# Side-chain chemistry of a minibinder against a DUF3757 domain-containing protein

A surface rich in polar groups is difficult to bind, because every group that gives up its water needs a suitable partner in return. The site studied here, on a DUF3757 domain-containing protein, posed this problem across several strands and loops, where acidic and basic side chains lay close together among hydroxyl groups and scattered hydrophobic residues.

The target sequence was: MKSALLAGVLAMVSLMDSTHAATSTCPPIQDIKQTEMANGGYRYEASYPDGRTWVGANLQATASYLTDSTFHDARYDATDQSVTCTYKGPMNNDASFSVRLKPVLDWNLLPIGDWKGTYCEAMEVAKCSFTHR

The starting design, a helical minibinder of 68 residues, was: NIVREILRTLRSKDSPREKIRFLREAIRILRAIQEAAAQGEADPEMQQFLEDLEDFLYNLLAQAKRQQ

Structure prediction before any mutation:
Amino acid sequence: MKSALLAGVLAMVSLMDSTHAATSTCPPIQDIKQTEMANGGYRYEASYPDGRTWVGANLQATASYLTDSTFHDARYDATDQSVTCTYKGPMNNDASFSVRLKPVLDWNLLPIGDWKGTYCEAMEVAKCSFTHR
Amino acid sequence: NIVREILRTLRSKDSPREKIRFLREAIRILRAIQEAAAQGEADPEMQQFLEDLEDFLYNLLAQAKRQQ
């Protein structure tokens, strides 16, 4: 294939990525899987559409942390280029877990959400939507 | 047990800011240990534990940031 055709295909792929910037959210809690760790506690994982995995761990967690928690907040950390999603049980800080995705490049909030800077506290993951490259 | 000592130290801190400072330093040290373990080809169970511990420290950091 000639270089001009390859360049045209790459440009078309780039344009499609630009015109379909995916709205991304923290994983809904029903998509999070837990695995008991050998030393106690639980590891948390959820698939991300680009093939990466949200990952987290809480060495103090019991199995009920996943079933009893609801989404609490999302935070972007530009130093780490990471998004952290936190899920909390009612009224107990020990009943929380987080998952993280990194790297998240060219992160941007969606204006119709509940972001205050790089922090978003909401009842639903959709209120903390963001875009990235 | 390192996990027990981390939790004891956190309980001794009087403020979220002090907890955050401790946790950031602990994460920094842990990353250095992970790098050394990878270079020294530590067994896979040890490397997995260090990764899980890092993720746990980040969960604790998120808790402390919420208390600010």
């Amino acid at each position: 294939m000639k270089s001009a055709l390859l360049a045209g295909v790459l440009a078309m792929v780039s344009l499609m990525d630009s015109t379909h910037a995916a709205t991304s959210t923290c994983p809904p809690i029903q998509d999070i899987k837990q695995t008991e760790m050998a030393n106690g506690g639980y590891r948390y994982e959820a698939s991300y559409p680009d093939g990466r995995t949200w990952v987290g761990a809480n060495l103090q967690a019991t199995a009920s942390y996943l079933t009893d928690s609801t989404f609490h907040d999302a935070r972007y950390d530009a130093t780490d280029q990471s998004v952290t999603c936190t899920y909390k049980g009612p009224m107990n800080n020990d009943a929380s877990f987080s998952v993280r995705l990194k790297p998240v490049l060219d992160w941007n909030l969606l204006p119709i959400g509940d972001w205050k800077g790089t922090y978003c506290e909401a009842m639903e993951v959709a209120k903390c939507s963001f875009t990235h490259r | 047990n390192i996990v027990r000592e981390i939790l004891r130290t956190l309980r001794s801190k009087d403020s979220p800011r002090e907890k955050i400072r401790f946790l950031r330093e602990a994460i920094r040290i842990l990353r250095a240990i992970q790098e050394a373990a990878a270079q020294g080809e530590a067994d896979p169970e040890m490397q997995q534990f260090l990764e899980d511990l890092e993720d746990f420290l980040y969960n604790l950091l998120a808790q402390a940031k919420r208390q600010q």

The binder met the target mainly through helix 3, with smaller contributions from helices 1 and 2. In each trial, a script made one or more substitutions in the running best, and the variant was compared with that design. All structures and binding outcomes described here were predicted, and none was measured.

## 1. L60R

In binder helix 3, L60R replaced a leucine that only grazed target Q60. The variant came out behind in the prediction, and the starting design was retained. No reliable binding pose emerged, possibly because the leucine supported the binder's own packing in a way that a charged side chain could not.

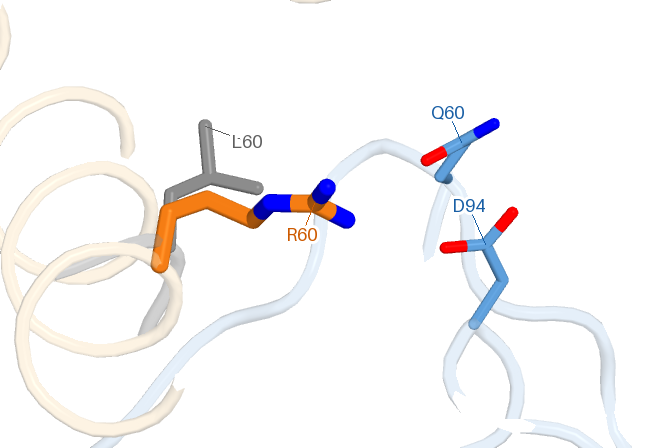
L60R is shown near target Q60 and D94, with the old side chain in gray, the new one in orange and target residues in blue. Each close-up shows one of several predicted models, with close polar atoms joined by dashes; the text goes by what most predictions agree on, which may be fewer bonds.

## 2. L53I

Binder L53, also in helix 3, made marginal contact with target L59. Its replacement by isoleucine was computed to be unfavorable and was dropped. The variant could not be placed on the target with confidence. Since size and hydrophobicity were conserved, branching next to the backbone may have disturbed the helix or its packing.

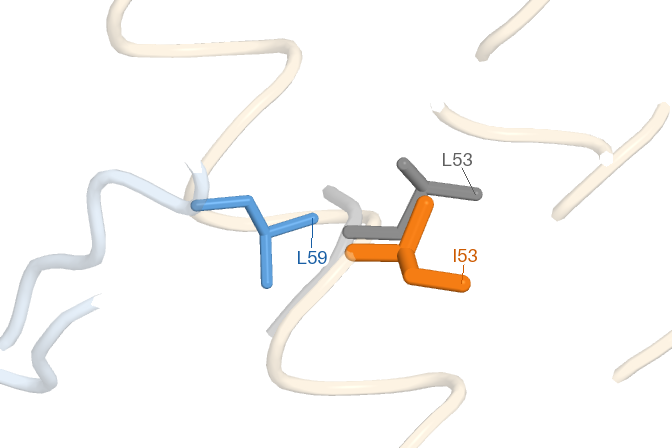
L53I is shown beside target L59.

## 3. L7R

L7R introduced a positive charge into helix 1, where the leucine had rested against target Q60. The modelled interaction got weaker, so the leucine stayed. With no dependable pose to inspect, a need for compact, nonpolar packing here could only be inferred.

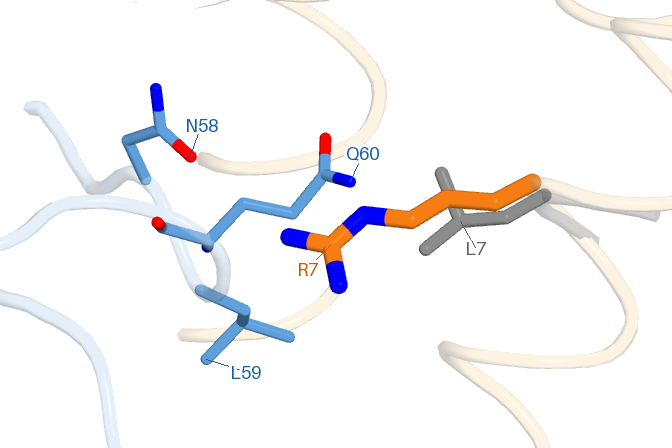
The L7R variant is laid onto the earlier design's pose, with target N58, L59 and Q60.

## 4. L53T

This trial returned to binder L53, at the fringe of target L59, with the smaller and more polar threonine. The substitution was predicted to be damaging and was discarded. Again the pose was uncertain. Threonine and isoleucine both branch at the beta carbon, which suggested that leucine's shape or greater helix propensity mattered.

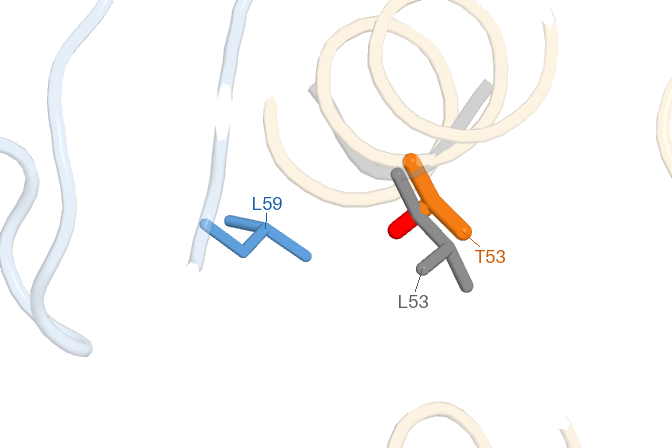
L53T is shown beside target L59.

## 5. N59D

Binder N59, in helix 3, lay against target F97 and S98 and hydrogen-bonded to the side chain and backbone of S98. N59D was predicted to be tolerated but brought no advantage, and was not adopted. Aspartate kept the hydrogen bonds, perhaps enough to preserve the fit, although the packing disappeared, as did a bond from binder Y58 to target D80.

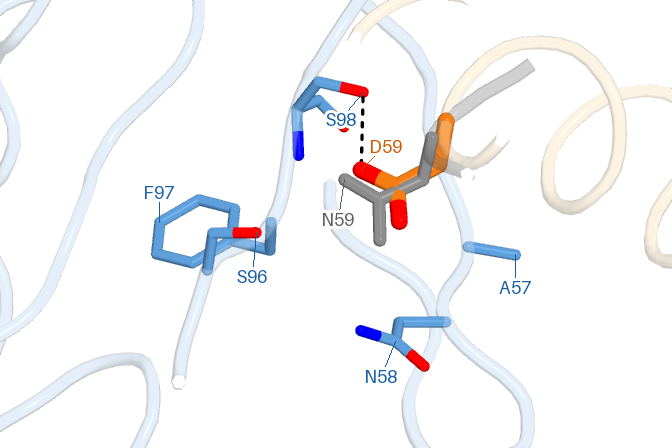
N59D is shown with target A57, N58, S96, F97 and S98.

## 6. R66N

Near the end of helix 3, R66N replaced an arginine that pressed against target K88, another positive residue. The variant came out far ahead in the prediction and became the running best. Asparagine formed hydrogen bonds with target D73 and R75. The gain probably combined relief of charge repulsion with the ability of a neutral amide to both donate and accept hydrogen bonds in a patch of mixed charge.

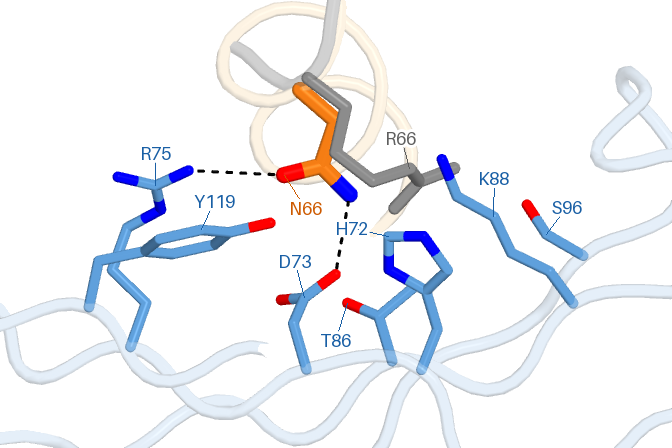
R66N is shown among target residues including D73, R75 and K88.

## 7. K65T

The adjacent binder residue, K65, lay against the like-charged target R75 but formed a salt bridge with target D77. K65T weakened the modelled interaction and was rejected. Threonine still touched R75 but lost the bridge. That loss apparently outweighed both the reduced repulsion and a salt bridge gained between binder D55 and target R100, although binder Y58 also lost a hydrogen bond to R100.

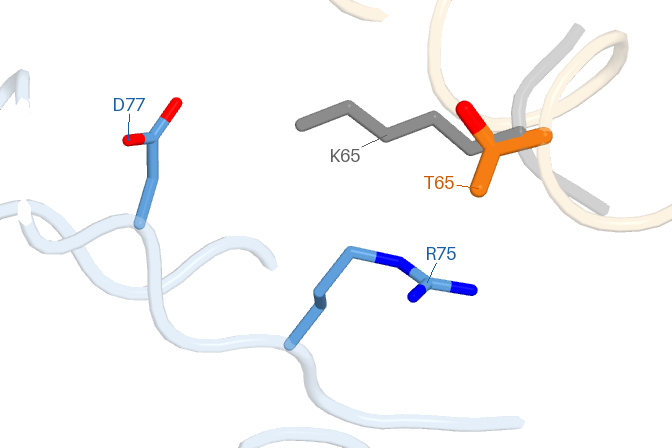
K65T is shown with target R75 and D77.

## 8. D52W

D52W exchanged a helix 3 aspartate that contacted target M37 and paired with the charge of target R43. It was computed to be strongly unfavorable, and the aspartate was kept. No credible pose remained, plausibly because the substitution removed a salt bridge while forcing a bulky ring into a space suited to a small acid.

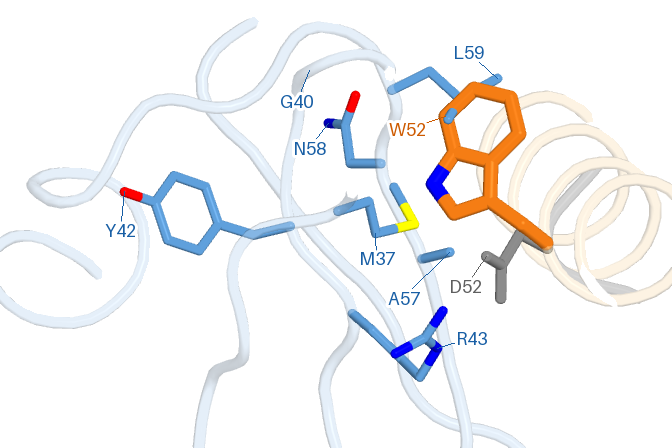
The D52W variant is overlaid on the earlier design's pose, near target residues including M37 and R43.

## 9. A62N

Binder A62, in helix 3, sat just within reach of target T84, T86 and S98. With asparagine there, the design came out behind in the prediction and was set aside. The amide hydrogen-bonded to target D73, R75 and T86 and met T84, while binder E54 and D55 gained salt bridges to target R100. These added contacts did not explain the result, though burying a polar group may have cost more than they returned.

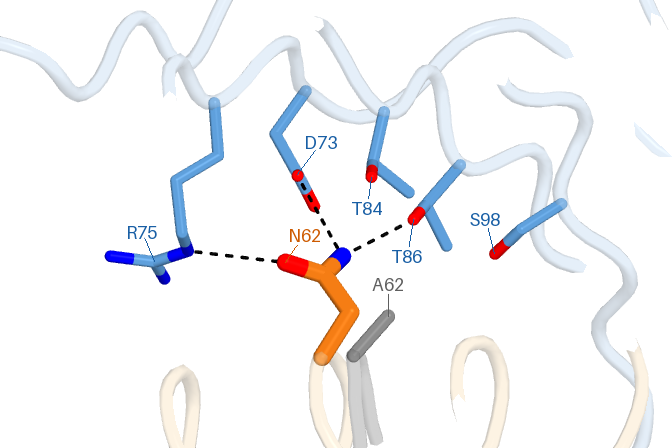
A62N is shown with target D73, R75, T84, T86 and S98.

## 10. F56W

F56W enlarged the helix 3 aromatic residue that lay across target N58, L59 and Q60. The substitution was predicted to be advantageous and joined R66N in the running best. Tryptophan covered the same residues, while binder V3 lost contact with target L59. The broader ring may have fitted this stretch more fully.

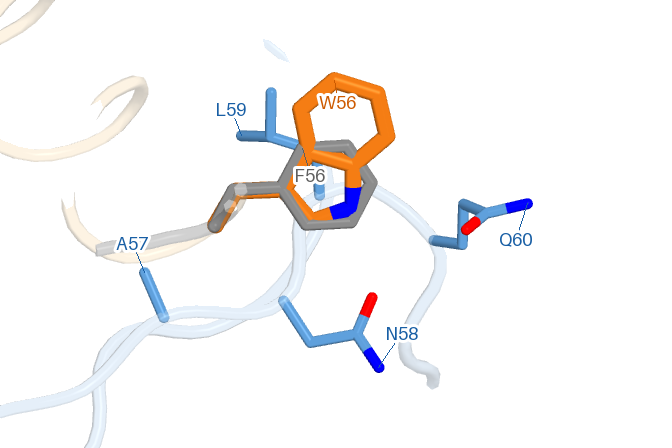
F56W is shown against target A57, N58, L59 and Q60.

## 11. Y58Q

In the running best, binder Y58 of helix 3 leaned on target R100 and hydrogen-bonded to it. The modelled interaction got weaker with Y58Q, so tyrosine remained. Glutamine kept contact with R100 without the hydrogen bond, and its flexible chain was probably a poorer partner for arginine than a flat ring.

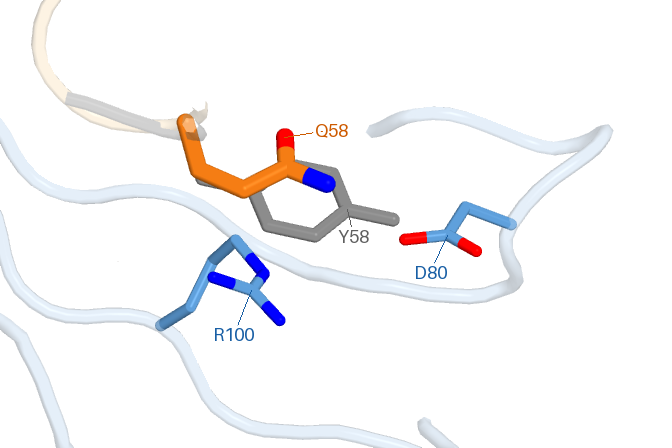
Y58Q is shown with target D80 and R100.

## 12. L7W+L60F

Aromatic residues replaced two binder leucines near target Q60: L7 in helix 1, which rested on it, and L60 in helix 3, which brushed it. The pair fell far behind in the prediction and was not carried forward. Both rings met Q60 much as before. Elsewhere, hydrogen bonds to target N58 and R75 appeared and one to R100 was lost. The contacts offered no clear explanation. Crowding between the helices was possible, but neither substitution could be blamed individually.

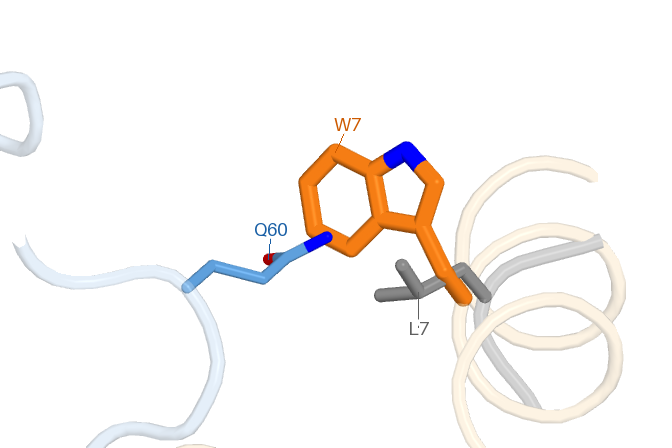
L7W is shown beside target Q60.

## 13. D55E+N59H

Two helix 3 residues changed together. Binder D55 had contacted target G56 and A57, while binder N59 had touched target F97 and hydrogen-bonded to S98. The combination was computed to be favorable and became the running best.

Binder E55 additionally reached target V55 and formed a salt bridge with R100. Binder H59 fitted against target N58, S96, F97 and S98, hydrogen-bonding to the backbone and side chain of each serine. Binder Y58 gained packing against target D80 but lost its hydrogen bond to R100. The longer acid and the polar ring both plausibly improved coverage of the strands, although their contributions were not separated.

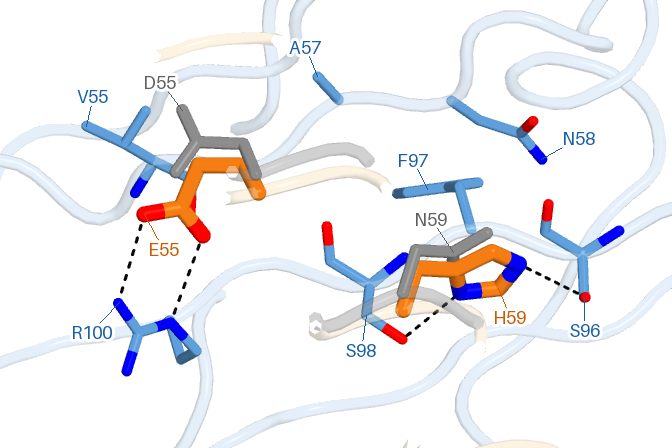
D55E+N59H is shown with target V55, A57, N58, S96, F97, S98 and R100.

## 14. Y58H

Binder Y58 now contacted target D80 and R100, with a hydrogen bond to D80. Y58H came out about level in the prediction, leaving the running best unchanged. Histidine lay against R100 and hydrogen-bonded to it. Together with Y58Q, this suggested that a polar aromatic ring served the position better than a flexible amide.

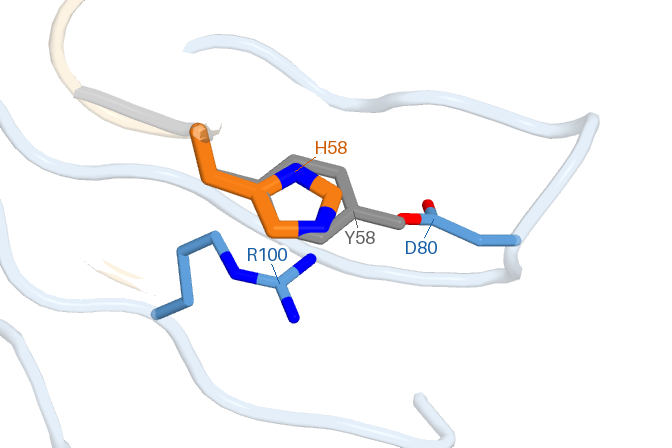
Y58H is shown with target D80 and R100.

## 15. F49I

F49I altered a helix 3 residue that by this stage only skimmed target N39. It was computed to be essentially neutral and was not retained. Isoleucine made no persistent target contact, implying that the ring had contributed little there.

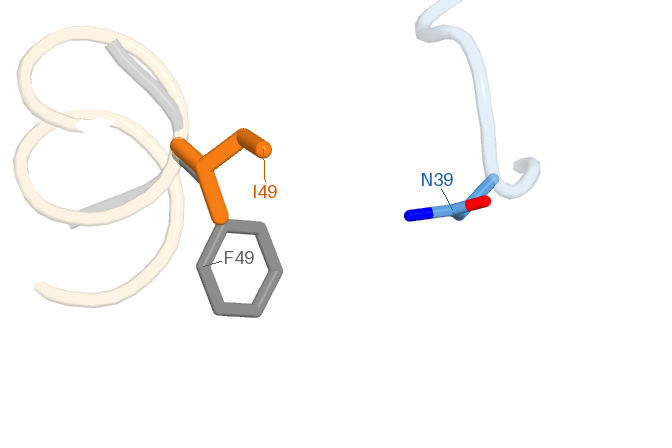
F49I is shown near target N39.

## 16. R11K

Binder R11, in helix 1, had no lasting contact with the target. R11K left the modelled interaction about the same, and the running best stood. Lysine likewise found no partner, as seemed reasonable for a charge-conserving substitution away from the interface.

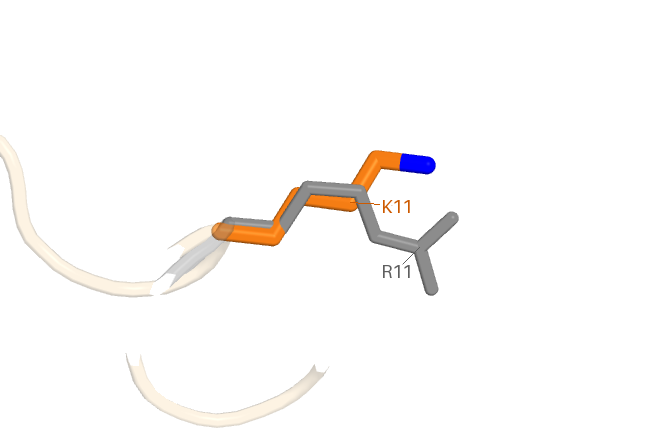
R11K is shown with no target residue close enough to be drawn.

## The resulting design and the preferences of the site

The best design overall carried D55E+F56W+N59H+R66N. It came out far ahead of the starting design in the prediction, with a confidently modelled interface in which binder W56 also hydrogen-bonded to target Q60.

Its sequence was: NIVREILRTLRSKDSPREKIRFLREAIRILRAIQEAAAQGEADPEMQQFLEDLEEWLYHLLAQAKNQQ

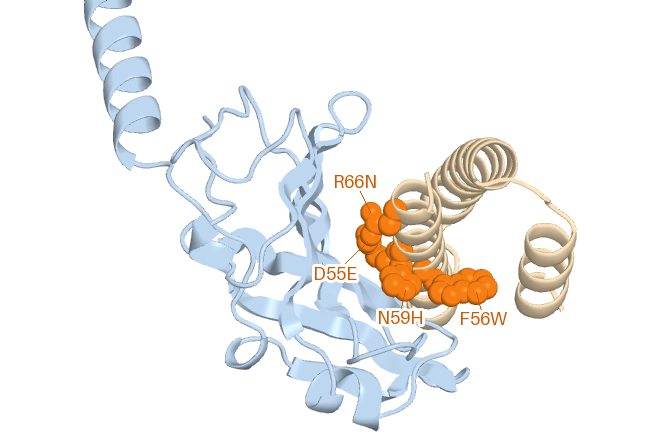
The final complex is shown with the target in pale blue, the binder in pale orange and the side chains that differ from the start as orange spheres.

The predictions favored an interface carried by binder helix 3. The clearest preference was at binder position 66, for a neutral amide that could engage target D73 and R75 without repelling K88. Charges were favored where they had partners, with acids at binder positions 52 and 55 facing target R43 and R100, respectively, and lysine at 65 facing target D77. Rings suited the middle of the interface: tryptophan at 56 across target N58 to Q60, tyrosine or histidine at 58 beside target R100, and histidine at 59 along target S96 to S98. The advantage of binder E55 and H59 was predicted only as a pair.

The predictions also favored keeping leucine at binder positions 7, 53 and 60 and alanine at 62, even where direct contact was slight. They argued against arginine at 7 or 60, large rings at both together, beta-branched residues at 53 and tryptophan at 52. Asparagine at 62 was disfavored as well, a reminder that added hydrogen bonds did not by themselves strengthen the modelled interaction.